Shaping a minibinder for a bacterial hemerythrin domain

A leucine sits in the middle of a helical face of the target, a bacterial hemerythrin domain-containing protein, with other nonpolar side chains beside it and aspartates, glutamate and arginines around the rim. A 68-residue minibinder lays two helices across this face. All structures and outcomes here are computed predictions, and none comes from an assay.

The target sequence is MFKLTDLRNQHDDAMAMADRLIDLIDDYRGEEDALPIAIQFSKLAGLFRVHFAQEDVQLYPELVATGDREVARLALTYAAEMGGLANELEAFLRRWPSSAVIAGSFVEFAAAARQLVLALAVRIERENRFLYPLIEAAAP

The starting binder, which is the current lead until a mutant surpasses it, is MARRRSPSYLYLIRLLKRMLRRIERSPANSDAAEDQVEKYAEQAREVLPDDPEIERLLERVRRRRRRR

Co-folded model of the target and the binder:
Amino acid sequence: MFKLTDLRNQHDDAMAMADRLIDLIDDYRGEEDALPIAIQFSKLAGLFRVHFAQEDVQLYPELVATGDREVARLALTYAAEMGGLANELEAFLRRWPSSAVIAGSFVEFAAAARQLVLALAVRIERENRFLYPLIEAAAP
Amino acid sequence: MARRRSPSYLYLIRLLKRMLRRIERSPANSDAAEDQVEKYAEQAREVLPDDPEIERLLERVRRRRRRR
């Protein structure tokens, strides 16, 4: 059975990184503060890319293969929602590719970043509280 | 099931509180931010039904929207 402990640990790490990112955004005073923000966001984005890929490639196919109809239905729903979040993350990275771009439109960046982090946080809680327990309950 | 007090839960609550406090401190052009906080607090409530922190956050943002 796939190891959910690693995925849960990634959730905690991601949320700690997101909290630090929001601290940096809240403390922004000028252009020199944009570089640490860009670096922290890049770290967070990298973690989510790996996390999404692990869920997409390994977790969801194994759930569908169990043969349990409700588990498969939920997994396909989560996989579809994941595609939307992954696209939002990629669009965000394309819009905000550097500290200079971030500093040039910081108010817009900050609002968009807070929204993205909240969407990811809600998704993490849905996985922790609904998806992962269903997987654990379905394990032989 | 998963515990309510996990690190990820605490960070979610902290994020929602930070966003709402930010709206309260800088009310100009806050309508979109209020809509976003309510949207994600509603989604959080679907995941965490009857959570007292989520219910308090929803009541706070809904009071602000009623004033609009």

What does mutating binder leucine 10 to lysine, leucine 12 to lysine and lysine 39 to alanine do to binding? It greatly weakens predicted binding, leaving no reliable placement. Of these residues, only Leu12 had steady contacts, against the target's Ala121 and Glu125. Burying a charge there may be costly, though the mutations cannot be separated.

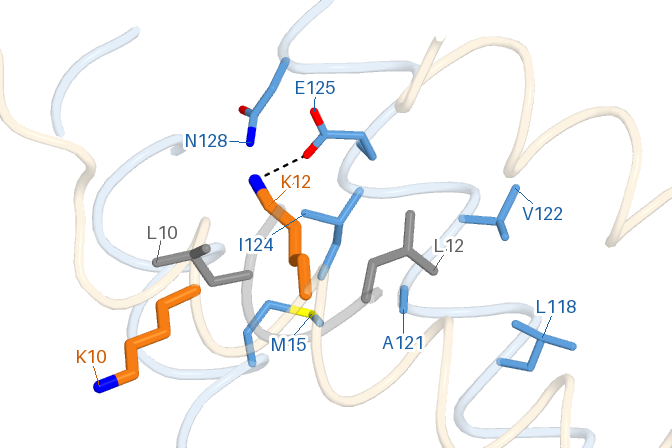
Leucines 10 and 12 to lysine near target Ala121 and Glu125, with old side chains gray, new ones orange and target residues blue. Throughout, dashed lines are the polar contacts of just the one model drawn; the discussion ignores those that don't recur across predictions.

Do arginine 3 to glutamate, leucine 15 to methionine and glutamine 43 to methionine improve complementarity? No, predicted binding worsens. Binder position 15 keeps the target's Val117 but trades Ile22 and Leu118 for Met15 and Ala18, perhaps a poorer seat. The binder's Met43 settles against target Val122, while its Glu3 has no lasting partner.

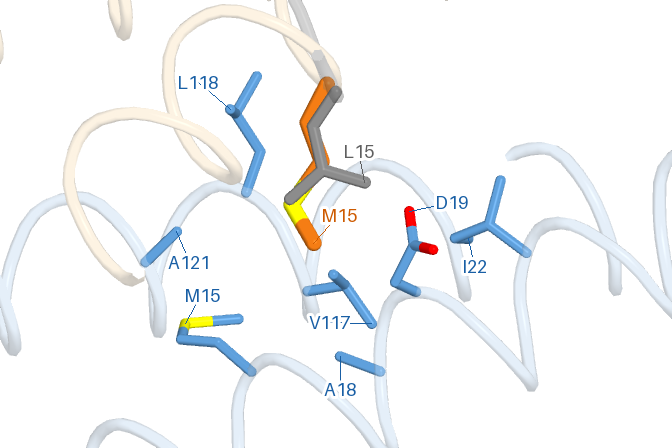
Leucine 15 to methionine among target Met15, Ala18, Ile22, Val117 and Leu118.

Does leucine 15 to tyrosine tend to improve or spoil binding? It spoils predicted binding badly, and the binder finds no dependable position. The leucine nestled among the target's Ile22, Val117 and Leu118, a greasy hollow that probably cannot accept a large ring with a polar tip.

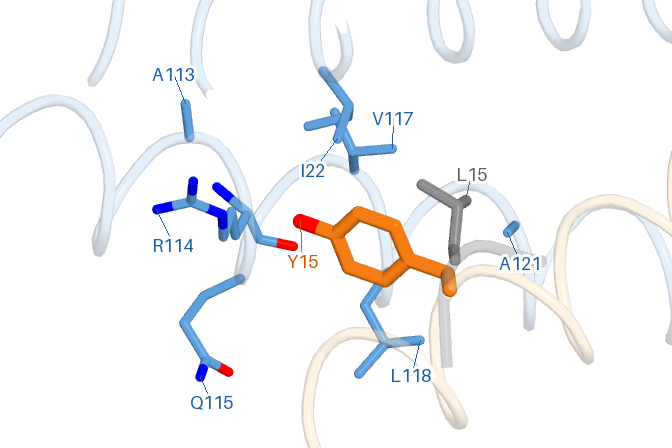
Leucine 15 to tyrosine beside target Ile22, Val117 and Leu118.

If you tried alanine 2 to leucine, what would you anticipate? Essentially no change in predicted binding. Neither side chain holds on to the target from this loop, so the added nonpolar surface presumably goes unused.

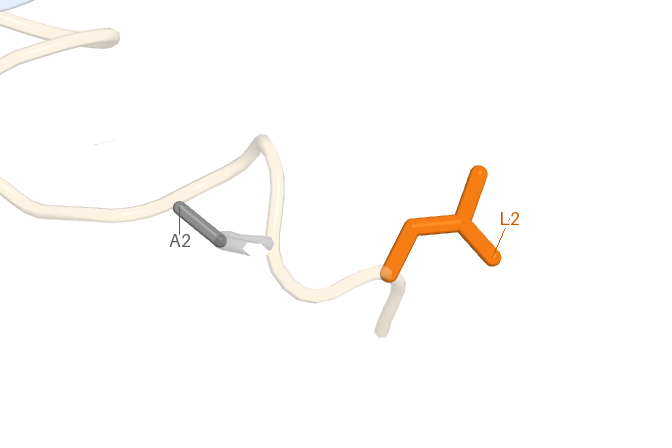
Alanine 2 to leucine, with the old binder laid onto the new pose and no target residue near enough to draw.

What's the effect of tyrosine 9 to phenylalanine, arginine 18 to isoleucine and glutamate 46 to aspartate? Strongly negative for predicted binding, with no trustworthy pose. The binder's Arg18 formed salt bridges with target Asp19, Asp23 and Asp26, which isoleucine cannot do. That is the likeliest cause, since Tyr9 bonded to target Glu125 through backbone and Glu46 only grazed target Phe130.

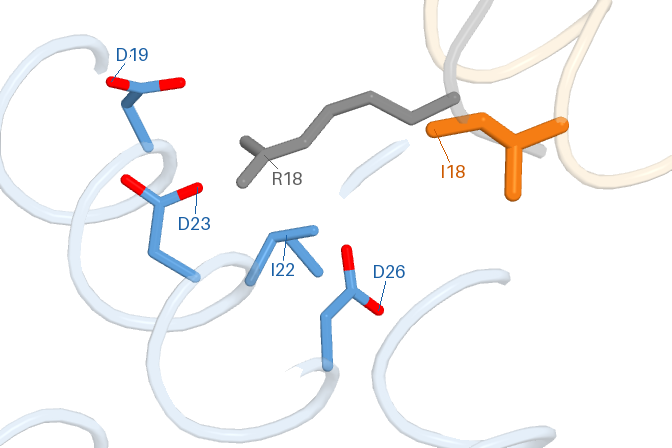
Arginine 18 to isoleucine facing target Asp19, Ile22, Asp23 and Asp26.

How do arginine 4 to valine, leucine 16 to alanine and glutamine 36 to valine affect recognition of the target? Predicted recognition suffers severely, and the docking becomes uncertain. Binder Leu16 rested on the target's Leu118, and binder Gln36 on its Gln115. Shortening both may leave gaps, although no single mutation can be blamed.

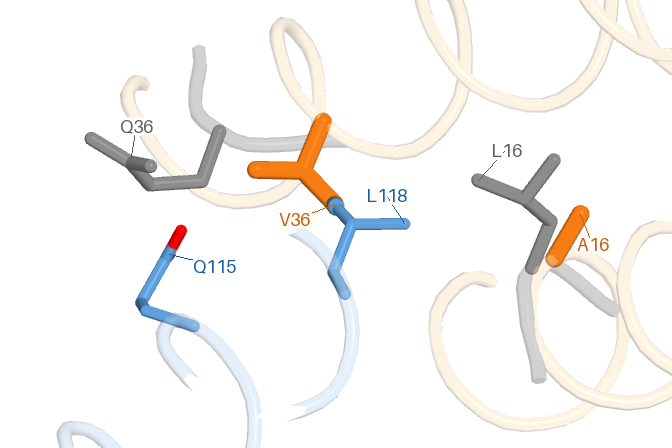
Glutamine 36 to valine and leucine 16 to alanine near target Gln115 and Leu118.

What do alanine 2 to leucine, tyrosine 9 to asparagine and tyrosine 40 to isoleucine do to binding? They sharply weaken it in the prediction. Binder Tyr40 covered the target's Gln115, Leu118, Ala119 and Val122, whereas isoleucine reaches only Leu118. Position 9 also loses its backbone hydrogen bond to target Glu125. Leu2 was neutral alone, so suspicion falls on the tyrosine replacements.

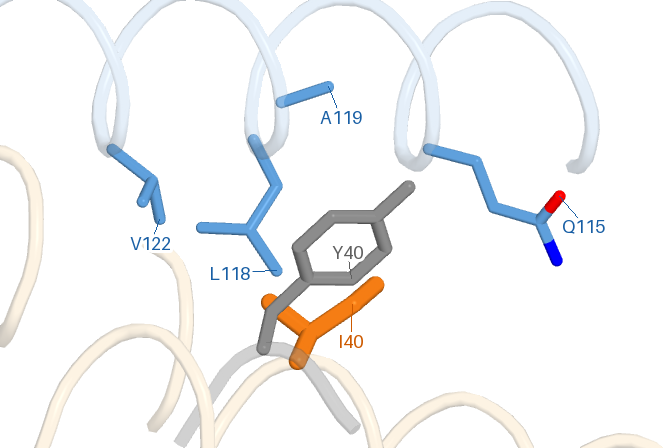
Tyrosine 40 to isoleucine over target Gln115, Leu118, Ala119 and Val122.

Does leucine 16 to valine improve complementarity? No, computed binding worsens. The shorter side chain only brushes the target's Leu118, and binder Ser8 and Tyr9 lose their hydrogen bonds to target Glu125. Leucine's reach appears to help seat the helix.

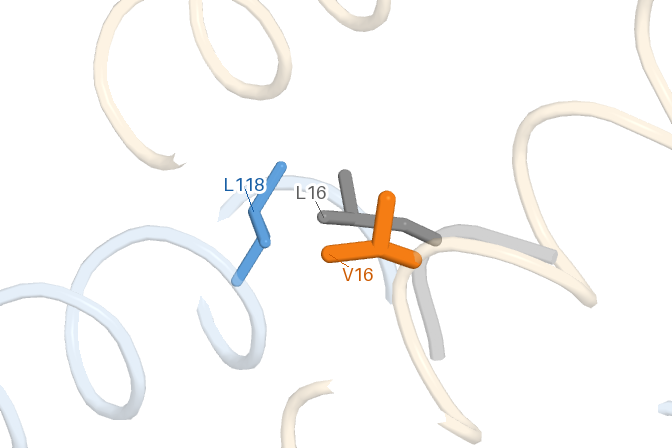
Leucine 16 to valine beside target Leu118.

Does arginine 22 to tyrosine tend to help or spoil binding? It is predicted to spoil it considerably. Tyrosine still leans on the target's Arg114 and removes a clash of like charges, but binder Met19 loses target Leu118 and binder Tyr40 loses target Gln115. The arginine's charge may be useful with the target's Asp26 nearby.

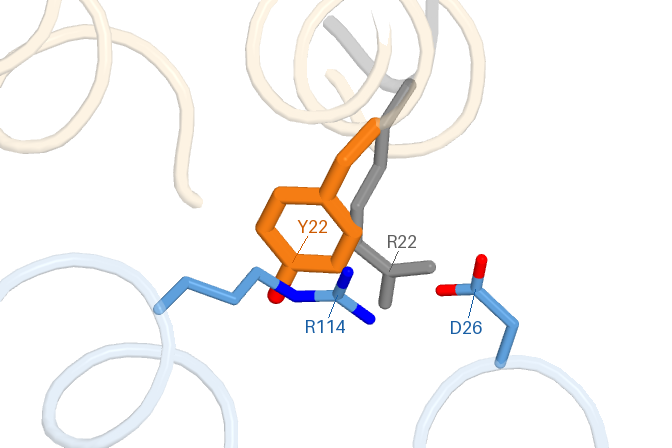
Arginine 22 to tyrosine near target Asp26 and Arg114.

What would you anticipate from leucine 12 to isoleucine? A steep decline in predicted binding. Isoleucine keeps the target's Ala121 and Glu125 and adds Leu118 and Val122, yet binder Arg18 loses its salt bridge to target Asp19, and binder Ser8 its hydrogen bond to target Asn128. Branching next to the backbone may nudge the helix out of place.

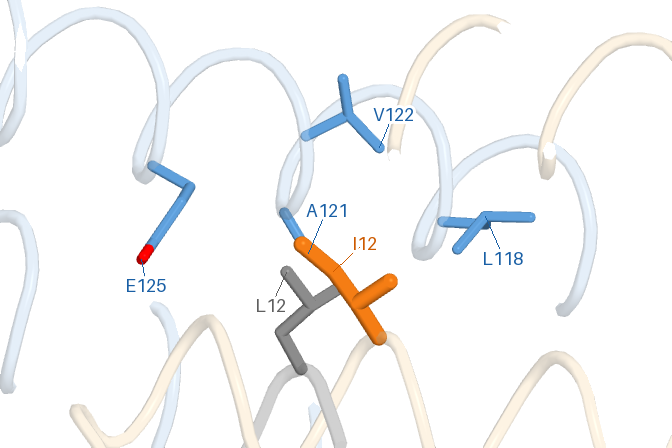
Leucine 12 to isoleucine against target Leu118, Ala121, Val122 and Glu125.

What's the effect of serine 6 to glutamate? Positive, by prediction, and this mutant becomes the current lead. The serine skimmed the target's Glu125, and the glutamate skims Asn128. Some packing elsewhere is even lost, so the contacts do not explain the gain.

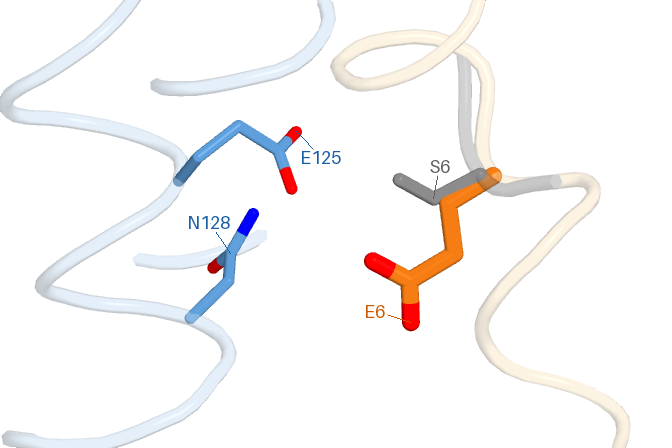
Serine 6 to glutamate near target Glu125 and Asn128.

How does glutamine 43 to methionine, by itself, affect recognition? Predicted recognition suffers greatly relative to the new lead. Glutamine lay lightly against the target's Val122 and Arg126, while methionine presses on Val122 alone. A polar residue may suit this charged edge better, but the contacts offer little explanation.

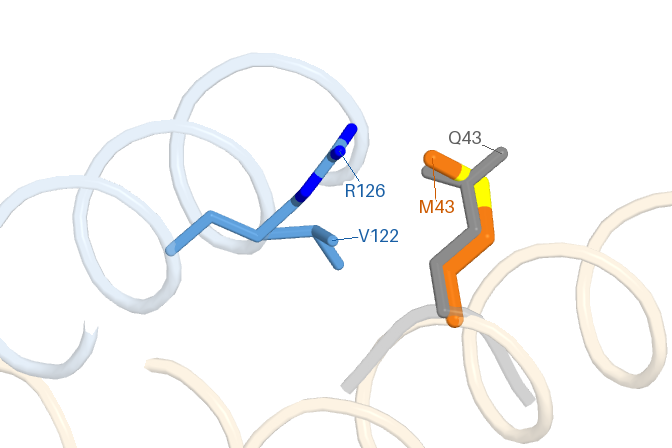
Glutamine 43 to methionine near target Val122 and Arg126.

What does serine 8 to valine do to binding? It weakens modelled binding substantially. Serine's hydrogen bonds to the target's Glu125 and Asn128 give way to nonpolar contact with its Met15 and Ile124, and binder Arg14 loses a salt bridge to target Asp23. The branched side chain may be too bulky for this spot.

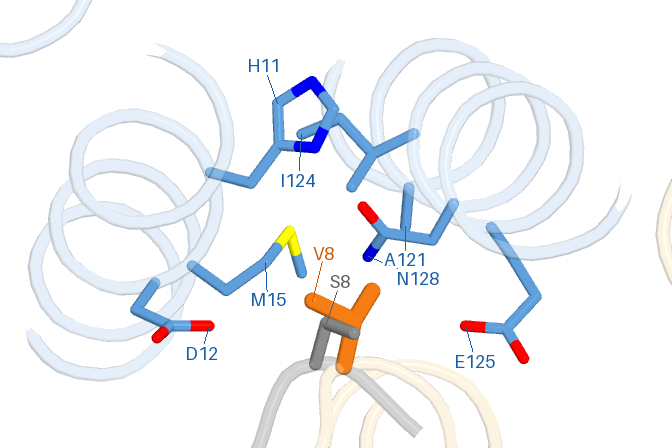
Serine 8 to valine among target Met15, Ile124, Glu125 and Asn128.

Do serine 8 to alanine, leucine 12 to methionine and methionine 19 to alanine improve complementarity? Yes, predicted binding improves, and this mutant takes over as the current lead, retaining Glu6. Binder Ala8 gives up serine's hydrogen bonds but makes a backbone one to target Asp12. Binder Met12 adds the target's Val122 to Ala121 and Glu125, while Ala19 all but releases its Leu118. A small residue at 8 and a flexible one at 12 may let the helix settle, though the credit belongs to the set.

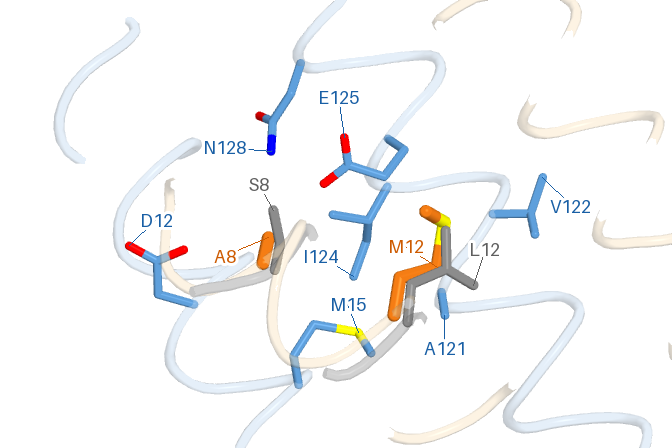
Serine 8 to alanine and leucine 12 to methionine near target Asp12, Ala121, Val122 and Glu125.

Does leucine 15 to tyrosine improve or spoil binding in this lead? It spoils predicted binding heavily. The ring leaves the target's Ile22, reaches its Met15 and Ala121, and hydrogen bonds to the backbone of its Asp19. Meanwhile binder Ala8 loses target Asp12, and binder Arg22 loses a salt bridge to target Asp26. Again the ring seems oversized.

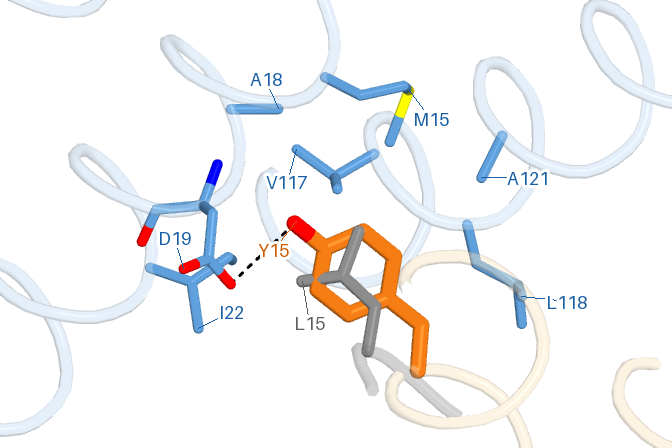
Leucine 15 to tyrosine among target Met15, Asp19, Ile22, Val117 and Ala121.

If you tried tyrosine 11 to phenylalanine, what would you expect? A large decline in computed binding. Tyrosine lay across the target's Met15, Ala16 and Asp19. Phenylalanine moves toward its Ile22, Val117 and Ala121, the pose shifts, and the backbone hydrogen bonds from binder Ala8 and Tyr9 disappear. The hydroxyl probably keeps the ring at the polar edge.

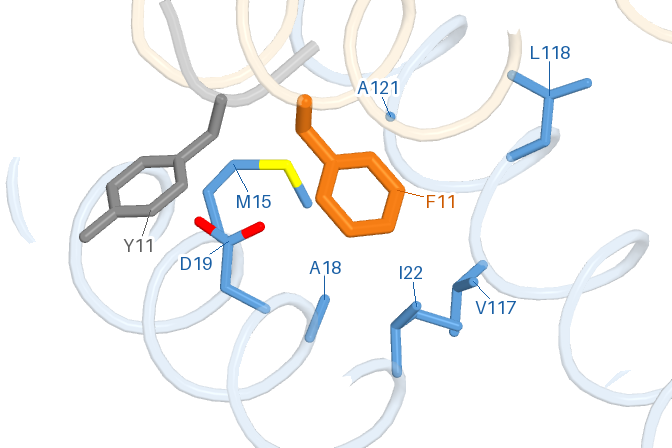
Tyrosine 11 to phenylalanine near target Met15, Asp19, Ile22, Val117 and Ala121.

What's the effect of tyrosine 40 to asparagine? Strongly negative for predicted binding. Asparagine still meets the target's Leu118 and Val122 but gives up Ala119 and the hydrogen bond to Gln115. Like isoleucine, it appears too small to span the patch.

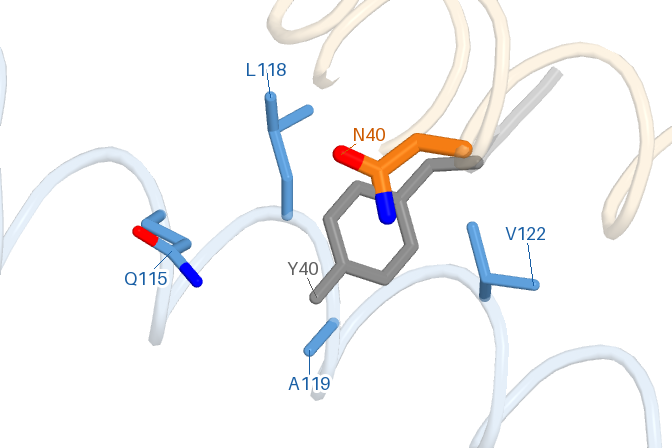
Tyrosine 40 to asparagine over target Gln115, Leu118, Ala119 and Val122.

The best design carries serine 6 to glutamate, serine 8 to alanine, leucine 12 to methionine and methionine 19 to alanine. It is predicted to bind far better than the start, with a confidently modelled interface.

Its sequence is MARRREPAYLYMIRLLKRALRRIERSPANSDAAEDQVEKYAEQAREVLPDDPEIERLLERVRRRRRRR

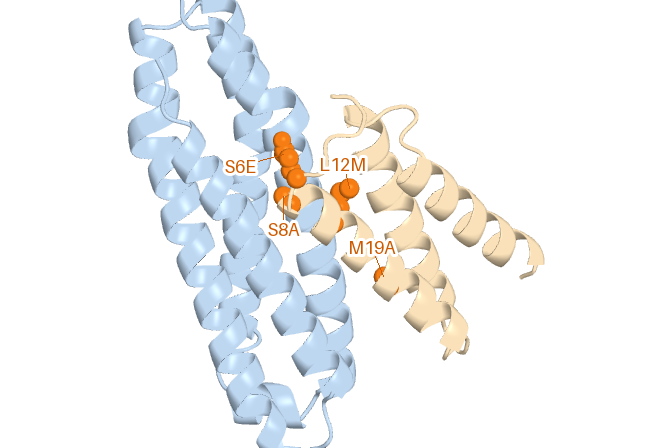
The final complex, with the target pale blue, the binder pale orange and the side chains that differ from the start as orange spheres.

What does this target want? On its nonpolar center, the predictions favor binder leucines at 15 and 16, meeting target Ile22, Val117 and Leu118, and methionine or leucine at 12, over target Ala121. They favor tyrosine at 40, spanning target Gln115 to Val122, and at 11, beside target Met15 and Asp19. Binder arginines at 14, 18 and 22 answer the target's row of aspartates. Position 8 does best small, with glutamate at 6 and glutamine at 43.

The predictions argue against valine at 8, isoleucine at 12, tyrosine at 15 or 22, methionine at 43, shorter side chains at 16 or 40, and removing the hydroxyl at 11. A mutation that touches more of the target can still lower predicted binding, apparently when it unsettles the hydrogen bonds and salt bridges around it.